A binder at this site had to cover exposed hydrophobic side chains while also satisfying the polar groups among them. The target, a bacterial lipid/polyisoprenoid-binding YceI-like domain-containing protein, presented loops and a helix rich in leucine, valine and methionine, interspersed with asparagine, aspartate and open backbone.

Target sequence: MLLILSGWDVPNLPETYRGKLRITDKSKLSIEGSSNVNEFTCNCLTDFPPIPFEISWEDESGLLRSFRNTQISLPIANLDCGNKMMNKDLQQALNADKYPFITINLVQSLENDCTSWQRLNSWVQLKALVEIELNGCTNSYWLPVMASRQGEHSYRFISNKVLKMTDFGVEPPTALLGMVKVNNEIKISLDLVIDVIDYY

Starting minibinder, 73 residues: MTSDEKLEKFYSERPFMGMFFLNIKDDEKLEQLLEKYKGGFYEMLEKGKITKEVYEILVDDLEDQFEEIKENR

The two are predicted to dock like this:
């Protein structure tokens, strides 16, 4: 519904929206890391199935929204670091044999002001509460998100987050008797272009 | 054993070497890193952290690793 994502206050707006969204092939998801010898970027190259969503409003302003069953599951095996052997090293570092997915669950969003997303291609800042699961460990984060309405049913969301591998029980890789080490901080970057393809 | 199977076995025996070095495309930089880490092993030998026999094995294996990296990056 255009009004739900535009921030319009309509007297008959439903309190709960359900539907599906598609993360389009215009989207970019990546993990960036570094070591004392190099930097690397691993891109997610797979299409996602349509993702259900359920949105409810937490207050009268419509600025705080709660989400249910709204998550992305990233197969670690589909991350491409630019070389087959690097991809296998990433899978080993992230314990993919036991925990093959990175899961990002959207829990809440909070807009900074009462202005609506009425104008196409205007950008607004919001915060998103997400739960990230990696290596069987779950952590919650409030992410700053830049959001834009790109069409009647099309939206773009941009966010970056620096995570520590040790917060998920992942040991940063080393080699050569410890002389080379991956830095503990990794950066997850999301540039999502989504279509709302079904709602009620 | 096919060349793909030999390469996979090689890197499986040397965890994470691919992650650190396979995206380094500058040959001169890769040679500088090879010499740097050979020097690192030598410093370990001088400090008594490894024996001369272990040092020689590590240097020989490092040279083999960097040759494979140059061929497969």
């Amino acid at each position: 519904m255009l009004l739900i994502l535009s921030g319009w206050d309509v007297p008959n707006l439903p309190e709960t929206y359900r539907g599906k969204l598609r993360i389009t092939d215009k989207s970019k998801l990546s993990i960036e890391g570094s070591s004392n010898v190099n930097e690397f970027t691993c891109n997610c190259l797979t299409d996602f199935p349509p993702i259900p969503f359920e949105i409810s409003w937490e207050d009268e302003s419509g600025l705080l929204r709660s989400f249910r069953n709204t998550q992305i599951s990233l197969p670690i095996a589909n991350l491409d670091c630019g070389n087959k052997m690097m991809n296998k090293d990433l899978q080993q570092a992230l314990n993919a044999d036991k925990y093959p997915f990175i899961t990002i669950n959207l829990v809440q969003s909070l807009e900074n002001d009462c202005t609506s997303w009425q104008r196409l291609n205007s950008w607004v800042q919001l915060k998103a509460l997400v739960e990230i699961e990696l290596n069987g460990c779950t952590n919650s984060y409030w992410l700053p998100v830049m959001a834009s309405r790109q069409g009647e049913h099309s939206y773009r969301f941009i966010s970056n987050k620096v995570l520590k591998m040790t917060d998920f029980g992942v040991e940063p890789p080393t080699a050569l008797l410890g002389m080379v080490k991956v830095n503990n901080e990794i950066k997850i970057s999301l540039d999502l272009v989504i279509d709302v393809i079904d709602y009620y | 054993m096919t060349s793909d199977e030999k390469l996979e076995k090689f890197y499986s025996e040397r965890p994470f070497m691919g992650m650190f070095f396979l995206n380094i495309k500058d040959d001169e930089k890769l040679e500088q890193l090879l010499e740097k880490y050979k020097g690192g092993f030598y410093e370990m030998l001088e400090k008594g952290k490894i024996t001369k026999e272990v040092y020689e094995i590590l240097v020989d294996d490092l040279e083999d690793q960097f040759e494979e990296i140059k061929e497969n990056r």

All structures and binding effects described here came from computation rather than measurement. Each variant was made from the baseline, the best design up to that point, and compared with it.

## Variant 1

Binder proline 15 and phenylalanine 20 both changed to isoleucine. Pro15 had only grazed the target, whereas Phe20 lay in a pocket lined by target Ser35, Val37, Pro173 to Ala175 and Val180 to Val182. Carrying both substitutions, the binder was predicted to attach less firmly. Ile20 packed against only the valines, suggesting that it underfilled the pocket.

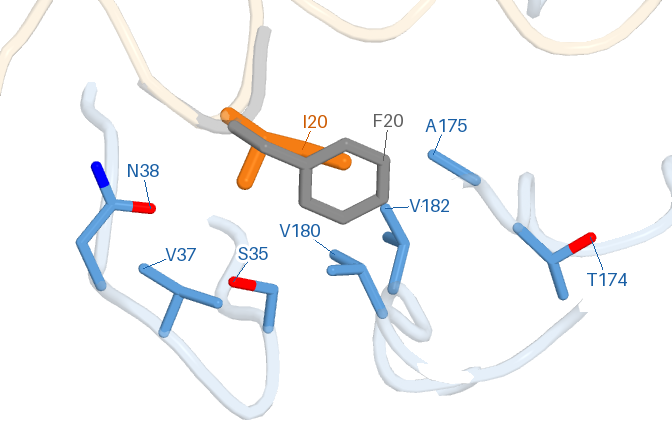
Phenylalanine 20 (gray) to isoleucine (orange), with target residues including Val37, Val180 and Val182 (blue). In every panel, a dashed line is a polar contact in that particular model; a bond that most other predictions lack is treated as absent in the text.

## Variant 2

In the binder's loops, isoleucine 24 changed to threonine and arginine 73 to tyrosine. Ile24 had brushed target Val37 and Asn38, and Arg73 had no stable partner. The pair produced much weaker predicted binding. Neither new residue held a contact, and binder Leu22 lost target Asn83, which hardly explained so large a drop.

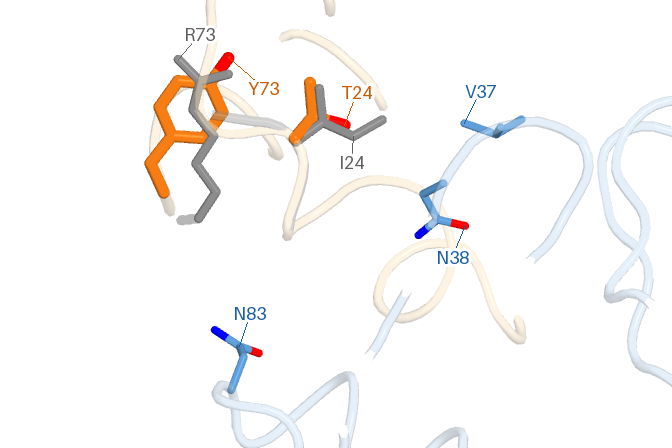
Isoleucine 24 to threonine and arginine 73 to tyrosine, with target Val37, Asn38 and Asn83.

## Variant 3

Binder phenylalanine 10, clear of the target in helix 1, changed to tyrosine, and lysine 29, skimming target Val37 from helix 2, to arginine. Computed binding went up, and this variant became the baseline. Tyr10 made no lasting contact, but Arg29 hydrogen-bonded to the Val37 backbone. Arginine's longer reach may have helped, although neither substitution was tested alone.

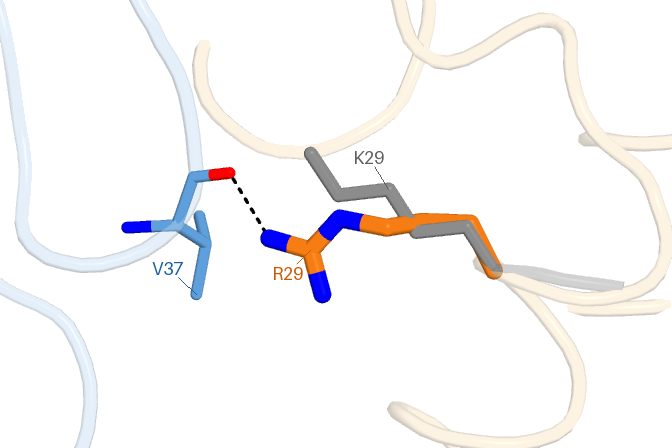
Lysine 29 to arginine, with target Val37.

## Variant 4

Binder phenylalanine 20, in the pocket, changed to tryptophan, and methionine 44, against target Leu177 and Met179, to leucine. Modelling placed the pair far below the baseline. Trp20 kept only target Val180 and Val182 and lost the backbone hydrogen bond to target Asn38, while Leu44 scarcely reached Leu177. The indole was perhaps too bulky.

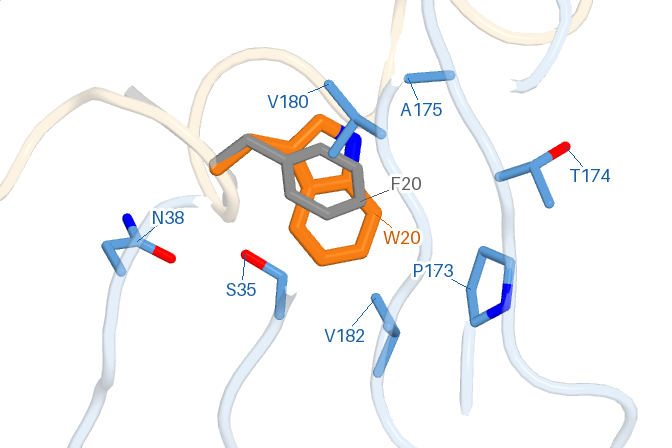
Phenylalanine 20 to tryptophan, with target Asn38, Val180 and Val182.

## Variant 5

Binder phenylalanine 16 changed to arginine and tyrosine 37 to phenylalanine. Phe16 had touched target Asp89, Gln92, Ala93 and Pro173, and Tyr37 target Val37, Leu176, Met179 and Val180. This form was predicted to grip about as tightly and was not retained. Phe37 kept the same partners, so the hydroxyl seemed dispensable. Arg16 traded the old contacts for a possibly compensating hydrogen bond to the target Thr174 backbone.

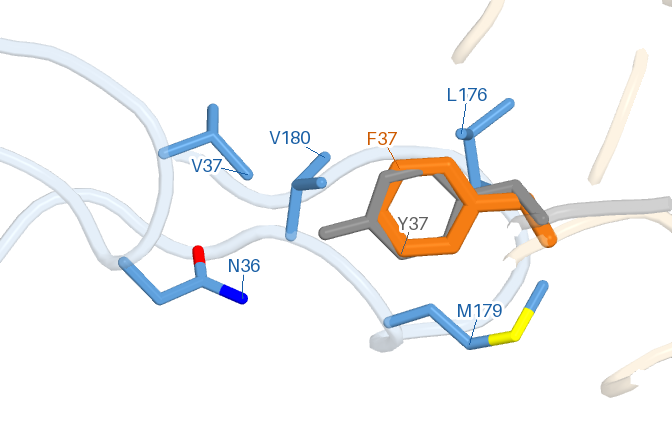
Tyrosine 37 to phenylalanine, with target Val37, Leu176, Met179 and Val180.

## Variant 6

Binder phenylalanine 20, in the pocket, changed to serine, and loop leucine 22, against target Asn83, Met85 and Met86, to glutamine. Given both, the variant was expected to fall far short of the baseline. Ser20 made only glancing contacts and Gln22 lost Met85, probably leaving hydrophobic surface uncovered.

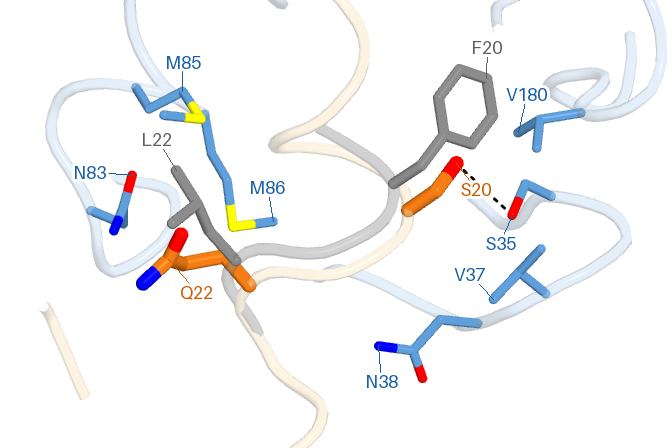
Phenylalanine 20 to serine and leucine 22 to glutamine, with target Val37, Met85 and Val180.

## Variant 7

At the same pocket and methionine patch, binder phenylalanine 20 changed to valine and leucine 22 to alanine. With these, the binder was predicted to attach less firmly. Val20 touched target Ser35, Val37 and Val180, and Ala22 only target Met85. Hydrophobic character apparently could not make up for lost volume.

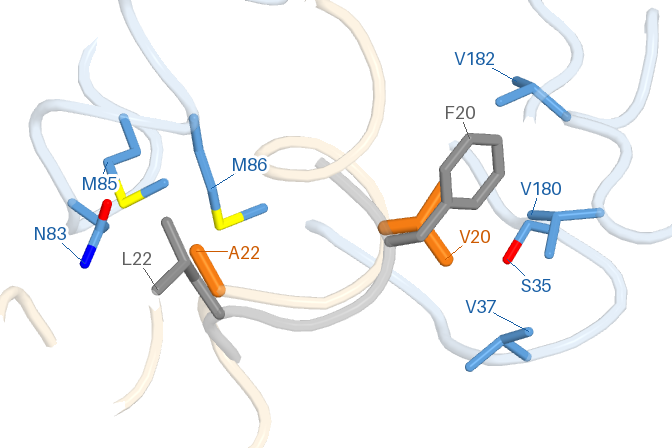
Phenylalanine 20 to valine and leucine 22 to alanine, with target Ser35, Met85 and Val180.

## Variant 8

Binder phenylalanine 20, in the pocket, changed to tyrosine, and phenylalanine 21, against target Val37 and Leu176, to leucine. The result was much weaker computed binding. Tyr20 touched only target Pro173 and Val182, Leu21 made little contact, and binder Met19 lost its backbone bond to target Asn38. The pocket may have had no room for a hydroxyl.

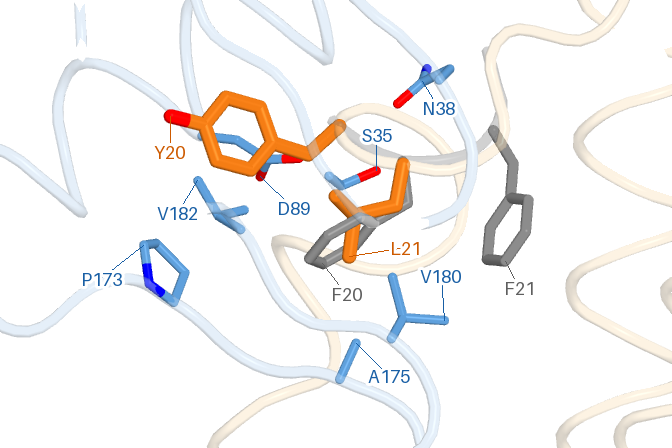
Phenylalanine 20 to tyrosine and phenylalanine 21 to leucine, with target Asn38, Pro173 and Val182.

## Variant 9

Binder glutamate 8, then without a stable partner, changed to aspartate, and methionine 19 to asparagine. Met19 had nestled among target Phe40, Asp89, Leu90, Pro173 and Val182. Predicted binding went sharply down. Asn19 hydrogen-bonded to target Asp89 and the backbone of Met85 and Met86, but these bonds probably did not repay the lost hydrophobic burial.

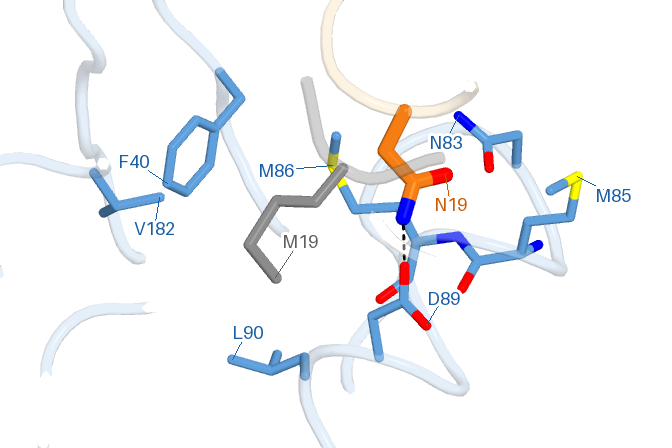
Methionine 19 to asparagine, with target Phe40, Met85, Met86 and Asp89.

## Variant 10

Binder methionine 17, against target Leu176, changed to glutamate, and phenylalanine 20, in the pocket, to methionine. Computation placed the variant far below the baseline. No reliable bound structure emerged, so contacts could not explain the result, though a charge beside leucine and a missing ring were both plausible costs.

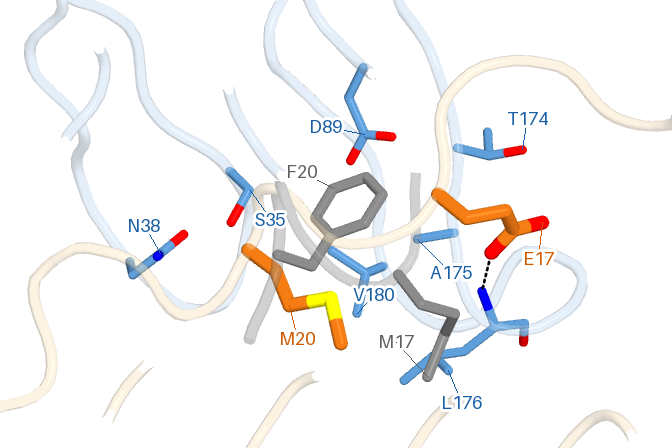
Methionine 17 to glutamate and phenylalanine 20 to methionine, with target Ser35, Leu176 and Val180.

## Variant 11

In binder helix 1, glutamate 13 changed to glutamine and methionine 19 to leucine. Glu13 had lacked a persistent contact, while Met19 filled the hollow by target Phe40 and Leu90. This form was predicted to grip more tightly and became the baseline.

Gln13 lay against target Thr174 and Ala175, hydrogen-bonding to Thr174 and the backbone of Leu176 and Leu177. Leu19 lost target Phe40 and Val182 but kept Leu90, Pro173 and its backbone bonds to Asn38 and Asp89. Either the new loop contacts or leucine's lower flexibility could have contributed.

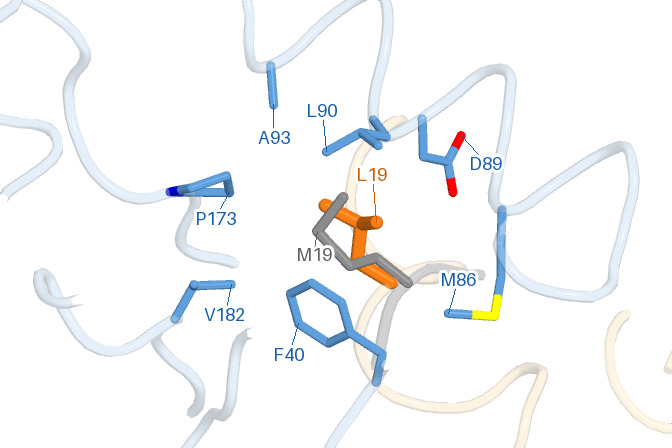
Methionine 19 to leucine, with target Phe40, Asp89, Leu90 and Pro173.

## Variant 12

Binder asparagine 23 changed to methionine and leucine 58 to phenylalanine. Asn23, in a loop, had hydrogen-bonded to target Asn38 and the Glu39 backbone, while Leu58 grazed target Leu177 from helix 3. The variant was expected to fall short of the baseline. Met23 touched only target Met86, and the lost bonds likely outweighed the closer fit of Phe58 against Leu177.

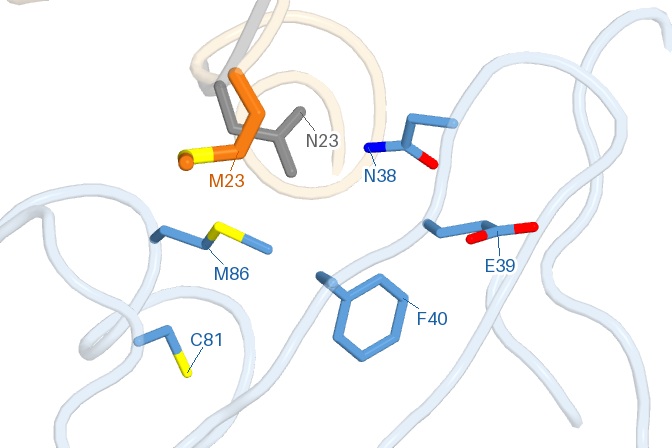
Asparagine 23 to methionine, with target Asn38, Glu39 and Met86.

## Variant 13

Binder leucine 22, against target Asn83, Met85 and Met86, changed to arginine, and arginine 73, just reaching Asn83, to asparagine. Carrying these, the binder was predicted to attach far less firmly. Arg22 kept the same neighbours, Asn73 had none, and binder Asn72 lost Asn83 and Met85. Charge on the methionine patch or a loosened C-terminus may have been responsible.

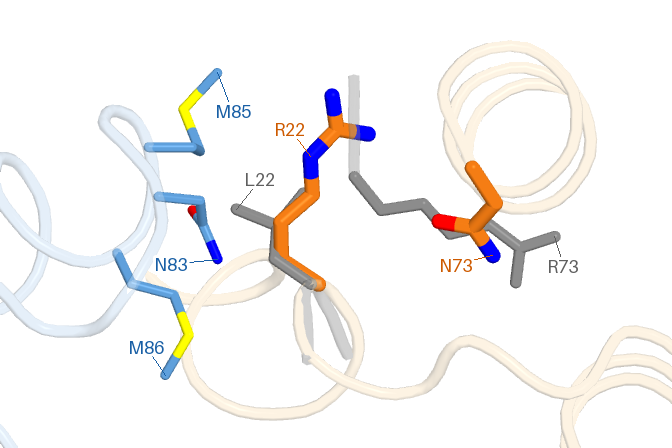
Leucine 22 to arginine and arginine 73 to asparagine, with target Asn83, Met85 and Met86.

## Variant 14

Binder phenylalanine 20, in the pocket, changed to leucine, and leucine 33, lightly touching target Val37, to isoleucine. Together they produced much weaker modelled binding. Ile33 had no stable contact. Leu20 kept its backbone bond to target Asn38 but packed against Val180 alone, suggesting that a branched chain could not replace the flat ring.

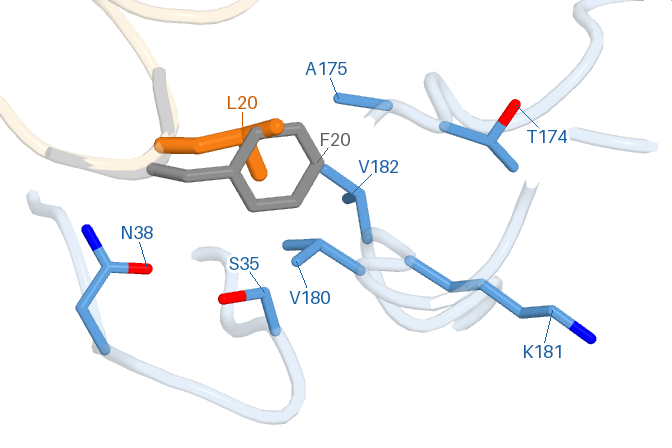
Phenylalanine 20 to leucine, with target Asn38, Val180 and Val182.

## Variant 15

Binder glutamine 13, bonded to the target's Thr174 loop, reverted to glutamate, and leucine 22, on the methionine patch, changed to alanine. Predicted binding was about flat, and the baseline stood. Glu13 kept all of glutamine's contacts, so the amide seemed unnecessary. Ala22 touched only target Met85, and its apparent tolerance here hinted that Val20 had been the main liability in variant 7.

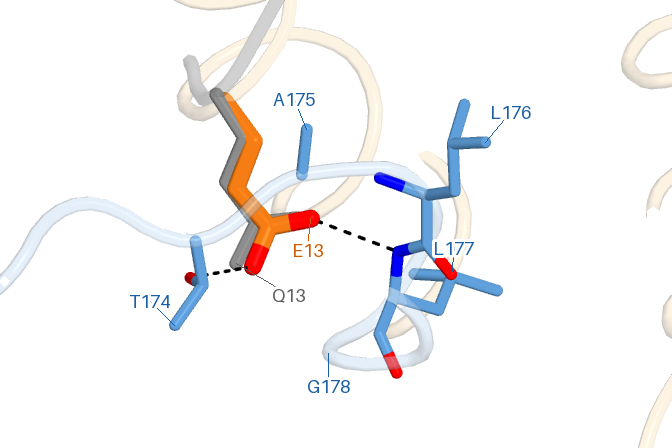
Glutamine 13 to glutamate, with target Thr174, Ala175, Leu176 and Leu177.

## Variant 16

Binder leucine 19, against target Asp89, Leu90 and Pro173, changed to tyrosine, and arginine 73, near target Asn83, to serine. Modelling put the pair far below the baseline and gave no dependable binding geometry. Tyrosine may have overfilled the hollow, but there were no contacts to confirm this.

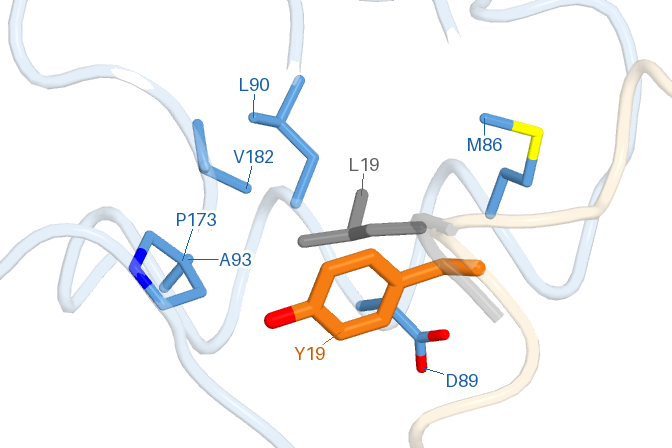
Leucine 19 to tyrosine, overlaid on the baseline pose, with target Asp89, Leu90 and Pro173.

## Variant 17

Binder phenylalanine 20, in the pocket, changed to lysine, and phenylalanine 41, against target Leu176, Leu177 and Met179, to methionine. This form was predicted to grip far less tightly. Its placement was too uncertain to assign contacts, though burying a charge among valines would probably have been costly.

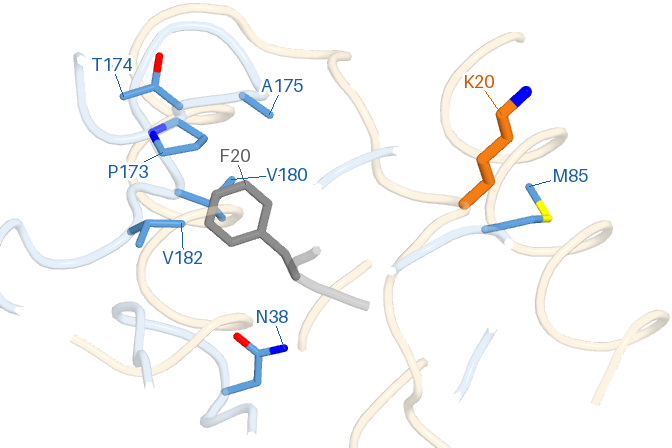
Phenylalanine 20 to lysine, overlaid on the baseline pose, with target Pro173, Val180 and Val182.

## What the predictions favored

The best design overall was variant 11, predicted to bind more tightly than the start. It carried phenylalanine 10 to tyrosine, glutamate 13 to glutamine, methionine 19 to leucine and lysine 29 to arginine.

Final sequence: MTSDEKLEKYYSQRPFMGLFFLNIKDDERLEQLLEKYKGGFYEMLEKGKITKEVYEILVDDLEDQFEEIKENR

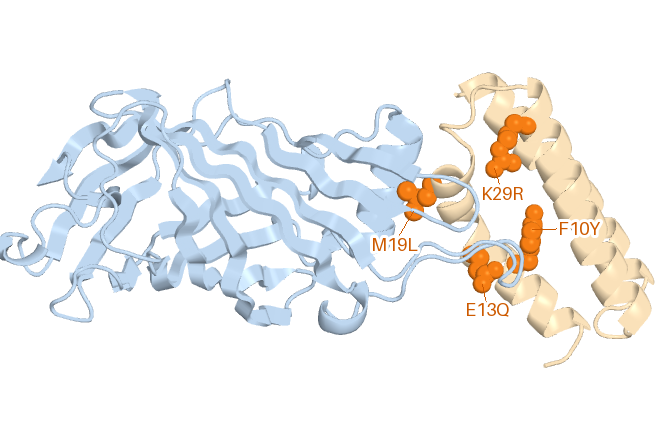
The final complex, with the target pale blue, the binder pale orange and the substituted side chains as orange spheres.

At the centre of the interface, the predictions favored phenylalanine at binder position 20 and leucine or methionine at 19, with their backbones bonded to target Asn38 and, for 19, Asp89. Every variant replacing Phe20 fared worse, although each also carried a second substitution.

Around this core, binder Tyr10, Met17, Phe21, Tyr37, Phe41, Met44 and Leu62 enclosed the hydrophobic target loop bearing Leu176, Leu177 and Met179. Polar side chains were favored where they could reach target backbone: glutamine or glutamate at binder position 13, asparagine at 23 and arginine at 29. Position 22 appeared to accept leucine or alanine.

The predictions argued against smaller, bulkier or charged replacements at binder position 20, asparagine or tyrosine at 19, glutamine or arginine at 22, and giving up the hydrogen bonds at 23.